The residue to look at first on this target is an aspartate: an acidic side chain on a helix, with phenylalanine, methionine and valine close by. A binder here has to satisfy a charge and cover greasy surface in the same small area. The target is an S100-G-like protein from Pleuronectidae, the righteye flounders, and the S100 family is known for binding calcium.

Target sequence: MSAISRAMALLTDTFEKHAGKDGQPNMSKAEVSDLLHAEFPQTGNNKEVVNDFFSMLDNDKDGSVDFKEFVTFVAAITVMSKQK

That aspartate is D52, and its neighbors include V49, F53 and M56. Farther along lie F73, A76 and M80. The binder is a three-helix miniprotein of 65 residues.

Starting binder sequence: SPADEAELNTVKFILTMLIYLKFIMAERGDKPNTRKKWDRLRSRALAYLESGNPRVRRLVEDFFQ

Computed backbone of the complex, before any changes:
Amino acid sequence: MSAISRAMALLTDTFEKHAGKDGQPNMSKAEVSDLLHAEFPQTGNNKEVVNDFFSMLDNDKDGSVDFKEFVTFVAAITVMSKQK
Amino acid sequence: SPADEAELNTVKFILTMLIYLKFIMAERGDKPNTRKKWDRLRSRALAYLESGNPRVRRLVEDFFQ
């Protein structure tokens, strides 16, 4: 299994771990908070940053994050990690 | 120092959110709601130009250069 395929499987598994309790393939507000605490523990305790992150991802209404938005944010993390 | 590392991690996360918003603006256009989120987060990031931590100041300076 290629490295890219492994990375994609990890992203999918991470999203599915936190998403989809109502049969919808989306993360709720609470599920996004849980993801931040698990993946960004120092940042996850900063209420203002958590609120900003949540507000940023809620583009249309109900605080729901789909897989595309999640992957787009991971791309932003990757780009930031390449900054000098 | 733990306080300096926490500040650096916070700023990195704010800058990551700005990159995400750039991706959204490129995909969907510069919508007013997205522009408001950008302006708010940009202002928060720029406030760190006054941080006593030189690593934080440099990170913000380089990002907006």

Helix 1 of the binder lies along the nonpolar surface, with F13 reaching deepest into it. Helix 2 supplies positive charge: R40 and R44 both form salt bridges with the target's D52. Every structure here is a computed model, and every statement about binding is a computed prediction, not a measurement; whether any of these designs really binds is unknown.

## Round 1: Y20R/R28K

In this model, Y20R/R28K appears to leave the binder about as good at binding the target as before. Both positions are on helix 1. Y20 packs on the target's M56, L57, T72 and F73, while R20 keeps only M56. R28 has a salt bridge with E69, and K28 merely grazes N59. The binder's I19 also loses A76 and V79. These losses would suggest a weaker binder, so the contacts do not explain the level result. The parent sequence stays as it was.

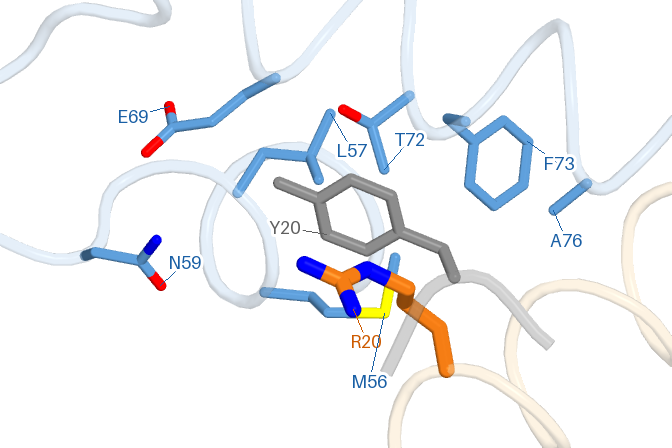
Close-up of Y20R, old side chain in gray, new one in orange and target residues in blue, including M56, L57, T72 and F73. Throughout, dashed lines are the polar contacts of just the one model drawn; the text goes by what most predictions agree on, which may be fewer bonds.

## Round 2: F23I

According to the structural model, F23I leaves binding to the target roughly unaffected. F23, near the end of helix 1, packs on the target's T72, A75 and A76. I23 holds on to T72 alone. Isoleucine is smaller and has no ring, so the narrower contact is no surprise; perhaps the nonpolar character that remains is enough here. The starting design is still the parent sequence.

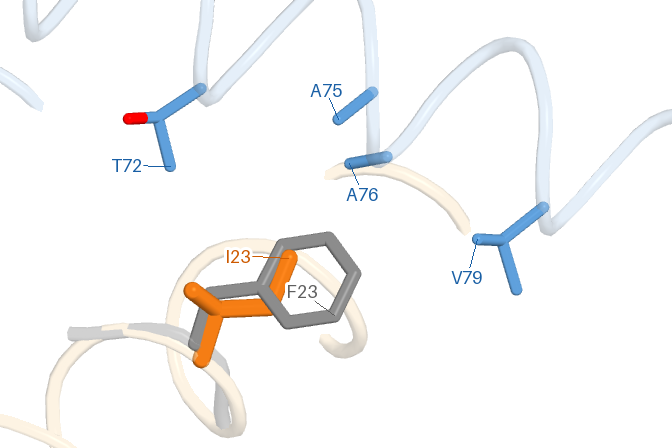
Close-up of F23I beside the target's T72, A75, A76 and V79.

## Round 3: I24L

Introduce I24L and what you get is a predicted decline in binding. I24 has no steady contact with the target, and L24 adds only a faint one to M56. The visible changes are elsewhere: the binder's K37 loses its hydrogen bonds to the backbone of M56 and to N59, while D62 gains a salt bridge with K84. The lost hydrogen bonds may be part of the cost, though that is an inference. The substitution is dropped.

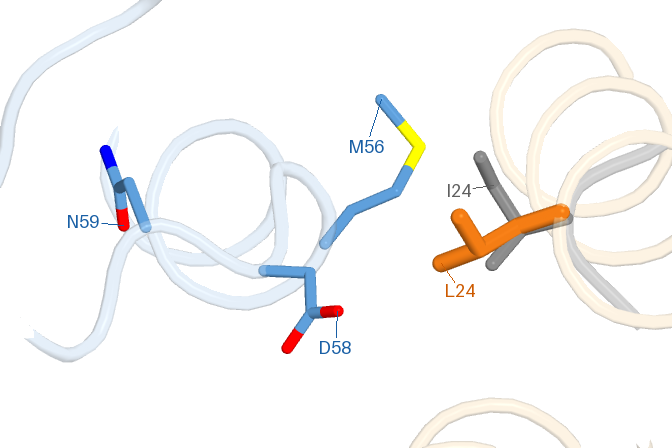
Close-up of I24L near the target's M56, D58 and N59.

## Round 4: N9A

With N9A, the predicted hold of the binder on the target tightens. N9 sits near the start of helix 1 and only brushes the target's Q42 and T43. A9 settles against Q42. A likely reason is that alanine is small and nonpolar, so it can sit close without a polar group that needs a partner. N9A is carried forward, and the parent sequence now includes it.

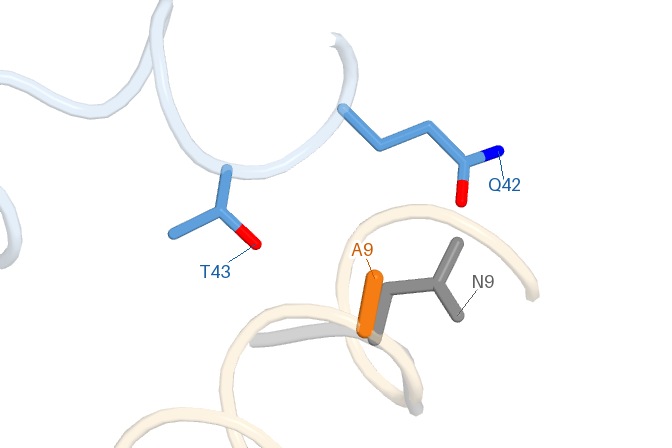
Close-up of N9A with the target's Q42 and T43.

## Round 5: A6E/T10E

In this model, A6E/T10E appears to leave the binder worse at binding the target. Both substitutions add negative charge to the first half of helix 1. E6 gains a slight touch on the target's Q42. T10 lightly touches T43, N46 and V49, and E10 keeps only N46. Nearby, L41 trades D52 for M56. Neither glutamate finds a positive partner, which may be the problem, but the pair cannot be separated here. The parent sequence keeps A6 and T10.

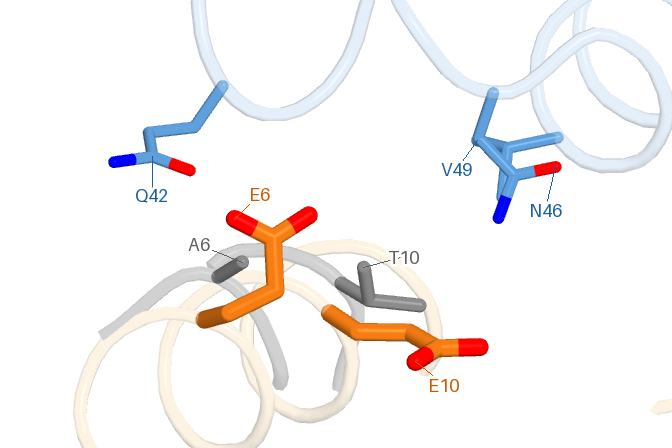
Close-up of T10E and A6E near the target's Q42, N46 and V49.

## Round 6: L15N/R44E

According to the structural model, L15N/R44E greatly decreases binding to the target. In the parent sequence, L15 packs on the target's M80, and R44 forms salt bridges with E48 and D52. The model no longer places the variant reliably, so there are no new contacts to read. R44E puts a negative charge where a positive one faced two acids, a plausible source of trouble, but L15N may contribute too. Neither is kept.

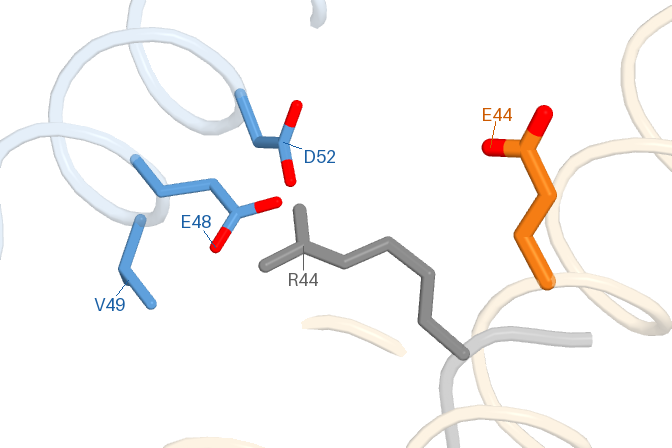
Close-up of R44E, laid onto the earlier design's pose, with the target's E48, V49 and D52.

## Round 7: T10E/T16I

Introduce T10E/T16I and what you get is a predicted decline in binding. At position 16, in the middle of helix 1, threonine packs on the target's F73, A76 and I77; isoleucine keeps all three and adds M80. At position 10, the new glutamate lies close to the target's E48. Repulsion between those like charges could outweigh the extra nonpolar contact. The parent sequence is unchanged.

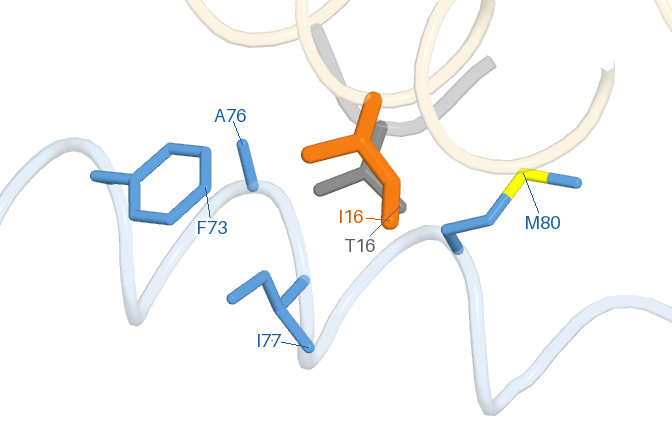
Close-up of T16I against the target's F73, A76, I77 and M80.

## Round 8: T10E

With T10E, the predicted hold of the binder on the target loosens. This time the substitution stands alone, so the decline belongs to it. T10's light touches on T43, N46 and V49 disappear, and E10 makes no steady contact, although L41 now also reaches M56. The likeliest reading is that a charge without a partner is a poor trade for a small neutral side chain. T10 stays.

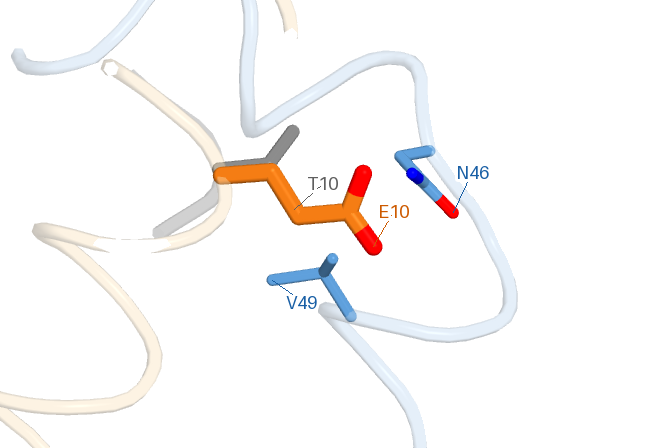
Close-up of T10E near the target's N46 and V49.

## Round 9: M17F/F63W

In this model, M17F/F63W appears to leave the binder much worse at binding the target. M17, on helix 1, packs on D52, F53, M56 and F73, and F17 packs on the same four. On helix 3, F63 grazes the target's Q83, and W63 loses even that. A9 also comes away from Q42, and L41 exchanges D52 for M56. These changes look too modest to explain so large a drop, and the two substitutions are not separated. Both are set aside.

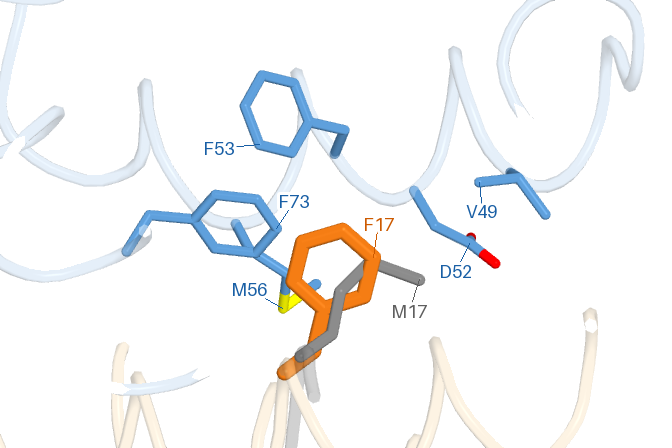
Close-up of M17F with the target's V49, D52, F53, M56 and F73.

## Round 10: I14Y/T16I

According to the structural model, I14Y/T16I increases binding to the target. I14 has no steady contact, whereas Y14 packs on the target's V49 and D52 and hydrogen-bonds to D52. I16 keeps T16's contacts and adds M80. R28 regains its salt bridge with E69, while R40 loses the one with D52. Tyrosine offers both a ring and a polar group, which may suit this mixed patch, but the gain belongs to the pair. Both substitutions join N9A in the parent sequence.

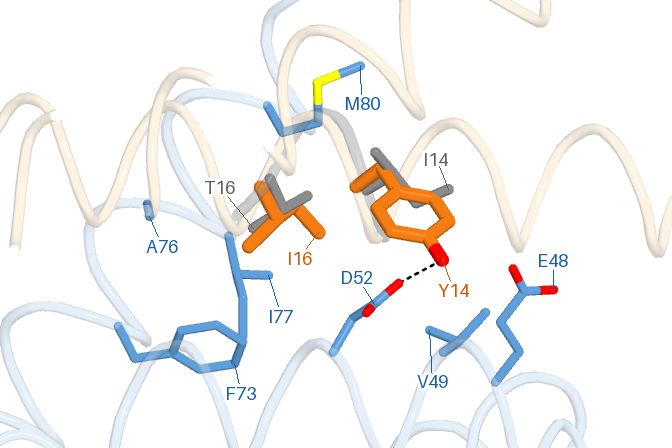
Close-up of T16I and I14Y with target residues including V49, D52, F73 and M80.

## Round 11: A6Q/M17N

Introduce A6Q/M17N and what you get is a large predicted decline in binding. Position 6 brushes the target's Q42 before and after. Position 17 changes far more: methionine packs on D52, F53 and M56, but asparagine reaches only M56. R44 also stops packing on D52. Asparagine is shorter and more polar than methionine, a probable mismatch for this largely nonpolar spot, though A6Q came along with it. The parent sequence holds.

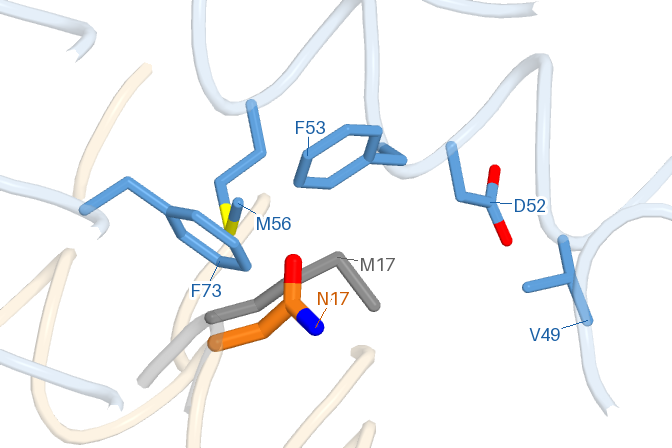
Close-up of M17N with the target's V49, D52, F53, M56 and F73.

## Round 12: F13H/F63Y

With F13H/F63Y, the predicted hold of the binder on the target loosens greatly. F13 packs on six target residues: L36, F40, T43, V49, F53 and F73. H13 keeps only V49 and F53. Position 63 grazes Q83 either way. Histidine is smaller and more polar than phenylalanine, so it probably fills this greasy pocket poorly, although the test is not of F13H alone. F13 and F63 remain.

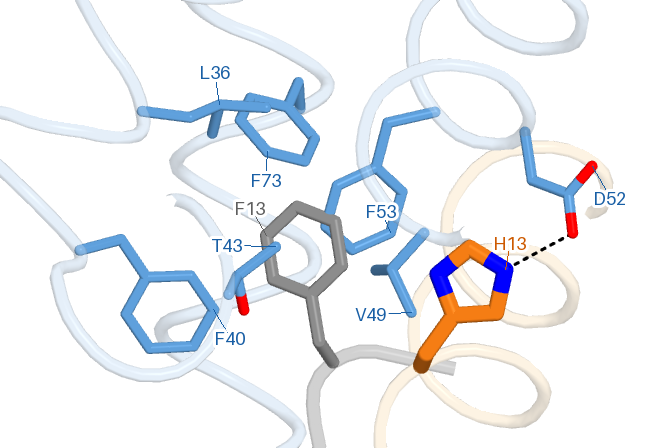
Close-up of F13H with target residues including L36, F40, V49, F53 and F73.

## Round 13: A6E/F23I

In this model, A6E/F23I appears to leave the binder roughly as good at binding the target as before. E6 touches Q42 as lightly as A6 does. F23 packs on T72, A75, A76 and V79; I23 keeps T72 and A76. R28 loses its salt bridge with E69, yet the prediction barely moves, and the contacts do not say why. As in round 2, isoleucine at 23 appears tolerable. Neither substitution is carried forward.

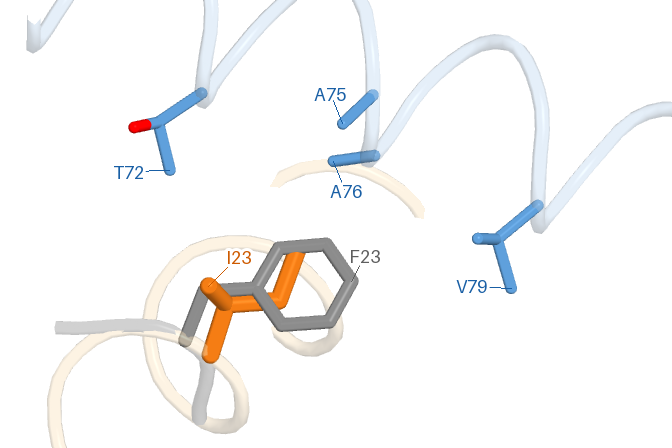
Close-up of F23I beside the target's T72, A75, A76 and V79.

## Round 14: I19P/Y20R

According to the structural model, I19P/Y20R greatly decreases binding to the target. In the parent sequence, I19 packs on A76, V79 and M80, and Y20 on M56, L57, T72 and F73. The variant has no dependable placement on the target, so its contacts cannot be compared. Proline disrupts helices, and position 19 lies well inside helix 1, so I19P is a reasonable suspect, but the pair was tested together. Both are rejected.

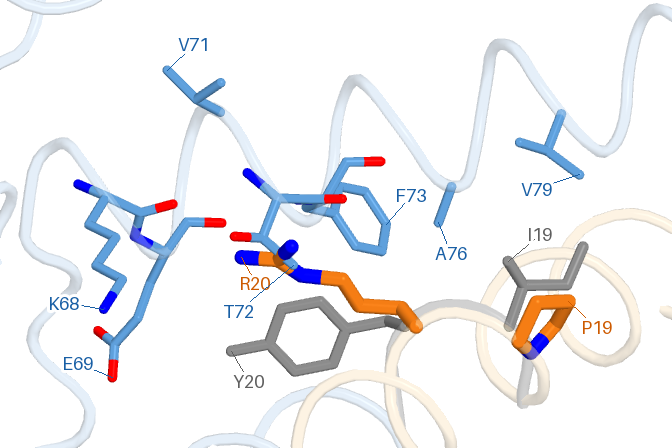
Close-up of Y20R and I19P, laid onto the earlier design's pose, with target residues including T72, F73, A76 and V79.

## Round 15: L41F

Introduce L41F and what you get is a predicted decline in binding. L41, on helix 2, packs on the target's D52 and M56, and F41 does the same. The differences are around it: R28 loses its salt bridge with E69, R44 stops packing on D52, and K37 shifts its hydrogen bond from the backbone of M56 to that of S55. The bulkier ring may be disturbing its neighbors. Leucine stays.

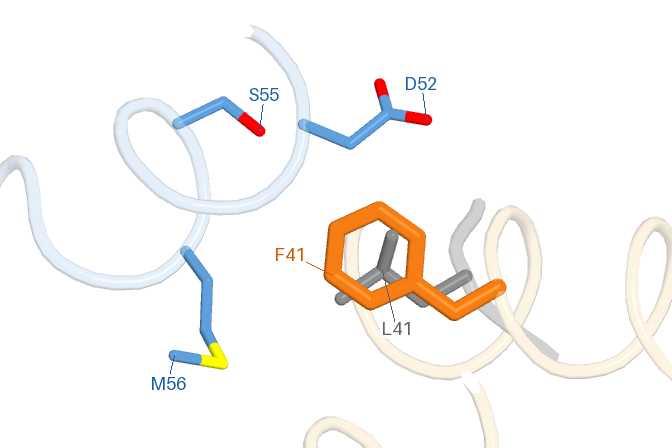
Close-up of L41F with the target's D52, S55 and M56.

## Round 16: Y14K

With Y14K, the predicted hold of the binder on the target loosens. Y14 packs on V49 and D52 and hydrogen-bonds to D52. K14 forms salt bridges with both E48 and D52 but gives up V49. F13 also loses T43, and R44 its packing on D52. Lysine answers the acids well but has no aromatic ring, which is perhaps why the new salt bridges do not make up the difference. Y14 stays in the parent sequence.

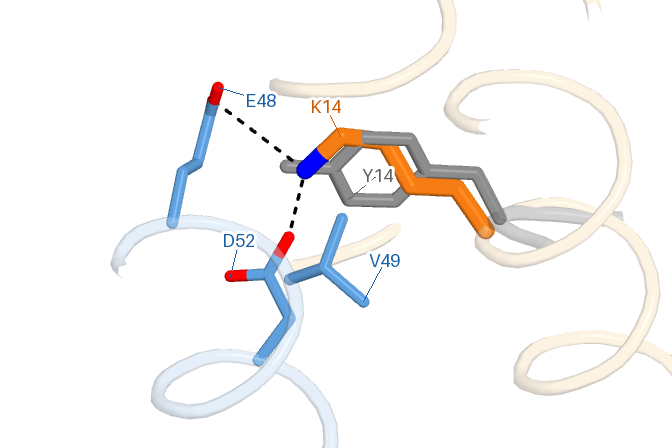
Close-up of Y14K with the target's E48, V49 and D52.

## Round 17: F13Y/I19E

In this model, F13Y/I19E appears to leave the binder much worse at binding the target. Y13 keeps F40 and T43 but loses L36, V49, F53 and F73. E19 keeps M80 but loses A76 and V79. L15, I16 and F23 each lose a contact as well. Both substitutions bring polarity, and one a full charge, to nonpolar surface, a likely cause that cannot be assigned to either alone. The parent sequence stands.

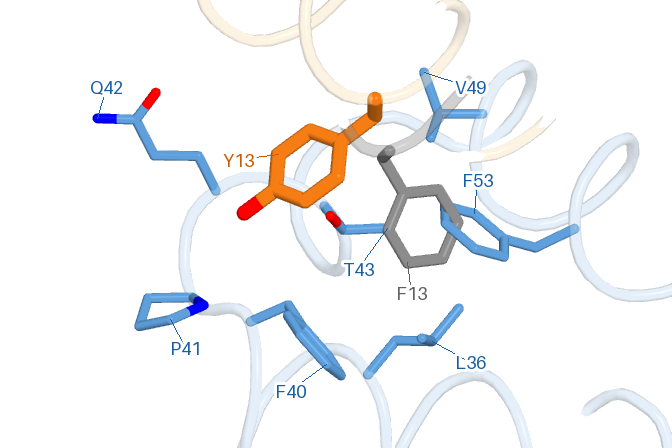
Close-up of F13Y with target residues including L36, F40, T43, V49 and F53.

## What this target wants from a binder

The best design overall is the starting binder with N9A, I14Y and T16I, and it is predicted to bind far better than the start.

Final binder sequence: SPADEAELATVKFYLIMLIYLKFIMAERGDKPNTRKKWDRLRSRALAYLESGNPRVRRLVEDFFQ

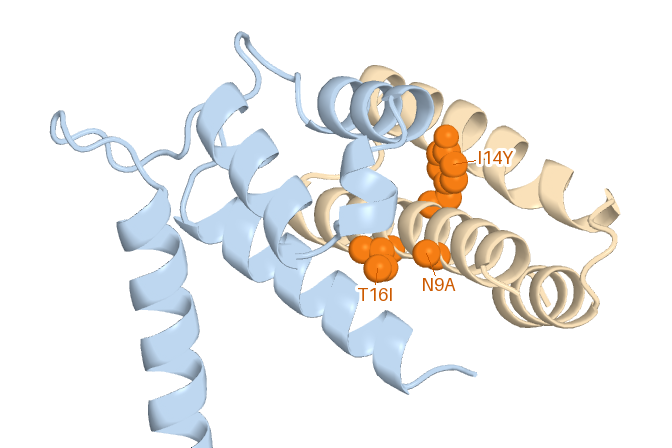
The whole final complex, target in pale blue and binder in pale orange, with the side chains that differ from the start as orange spheres.

The predictions favor a helix 1 that is nonpolar where it meets the target. Position 13 wants phenylalanine: histidine and tyrosine both lose most of its contacts, though each was tested with a partner. Position 17 seems to want methionine, with the same caution. Isoleucine suits 16 and 19, and leucine suits 15, facing M80, but none of these was tested alone. Position 23 is more forgiving, accepting isoleucine for phenylalanine. Position 20 is less clear: arginine was level in one pair and part of a heavy loss in another.

Around D52, the predictions favor tyrosine at 14, which beats lysine in a direct comparison, and arginine at 44, opposite E48 and D52. Leucine at 41 is preferred to phenylalanine, even though both touch the same residues. Near Q42, a small alanine at 9 is favored over asparagine.

The clearest thing to avoid is glutamate at 10, which is predicted to weaken binding alone and appears in two losing pairs. Be wary, too, of proline within helix 1, of polar groups facing the target's nonpolar surface, and of negative charge near E48 and D52. Finally, do not judge a substitution by its own contacts alone: at 24 and 41, the visible losses are at neighboring residues.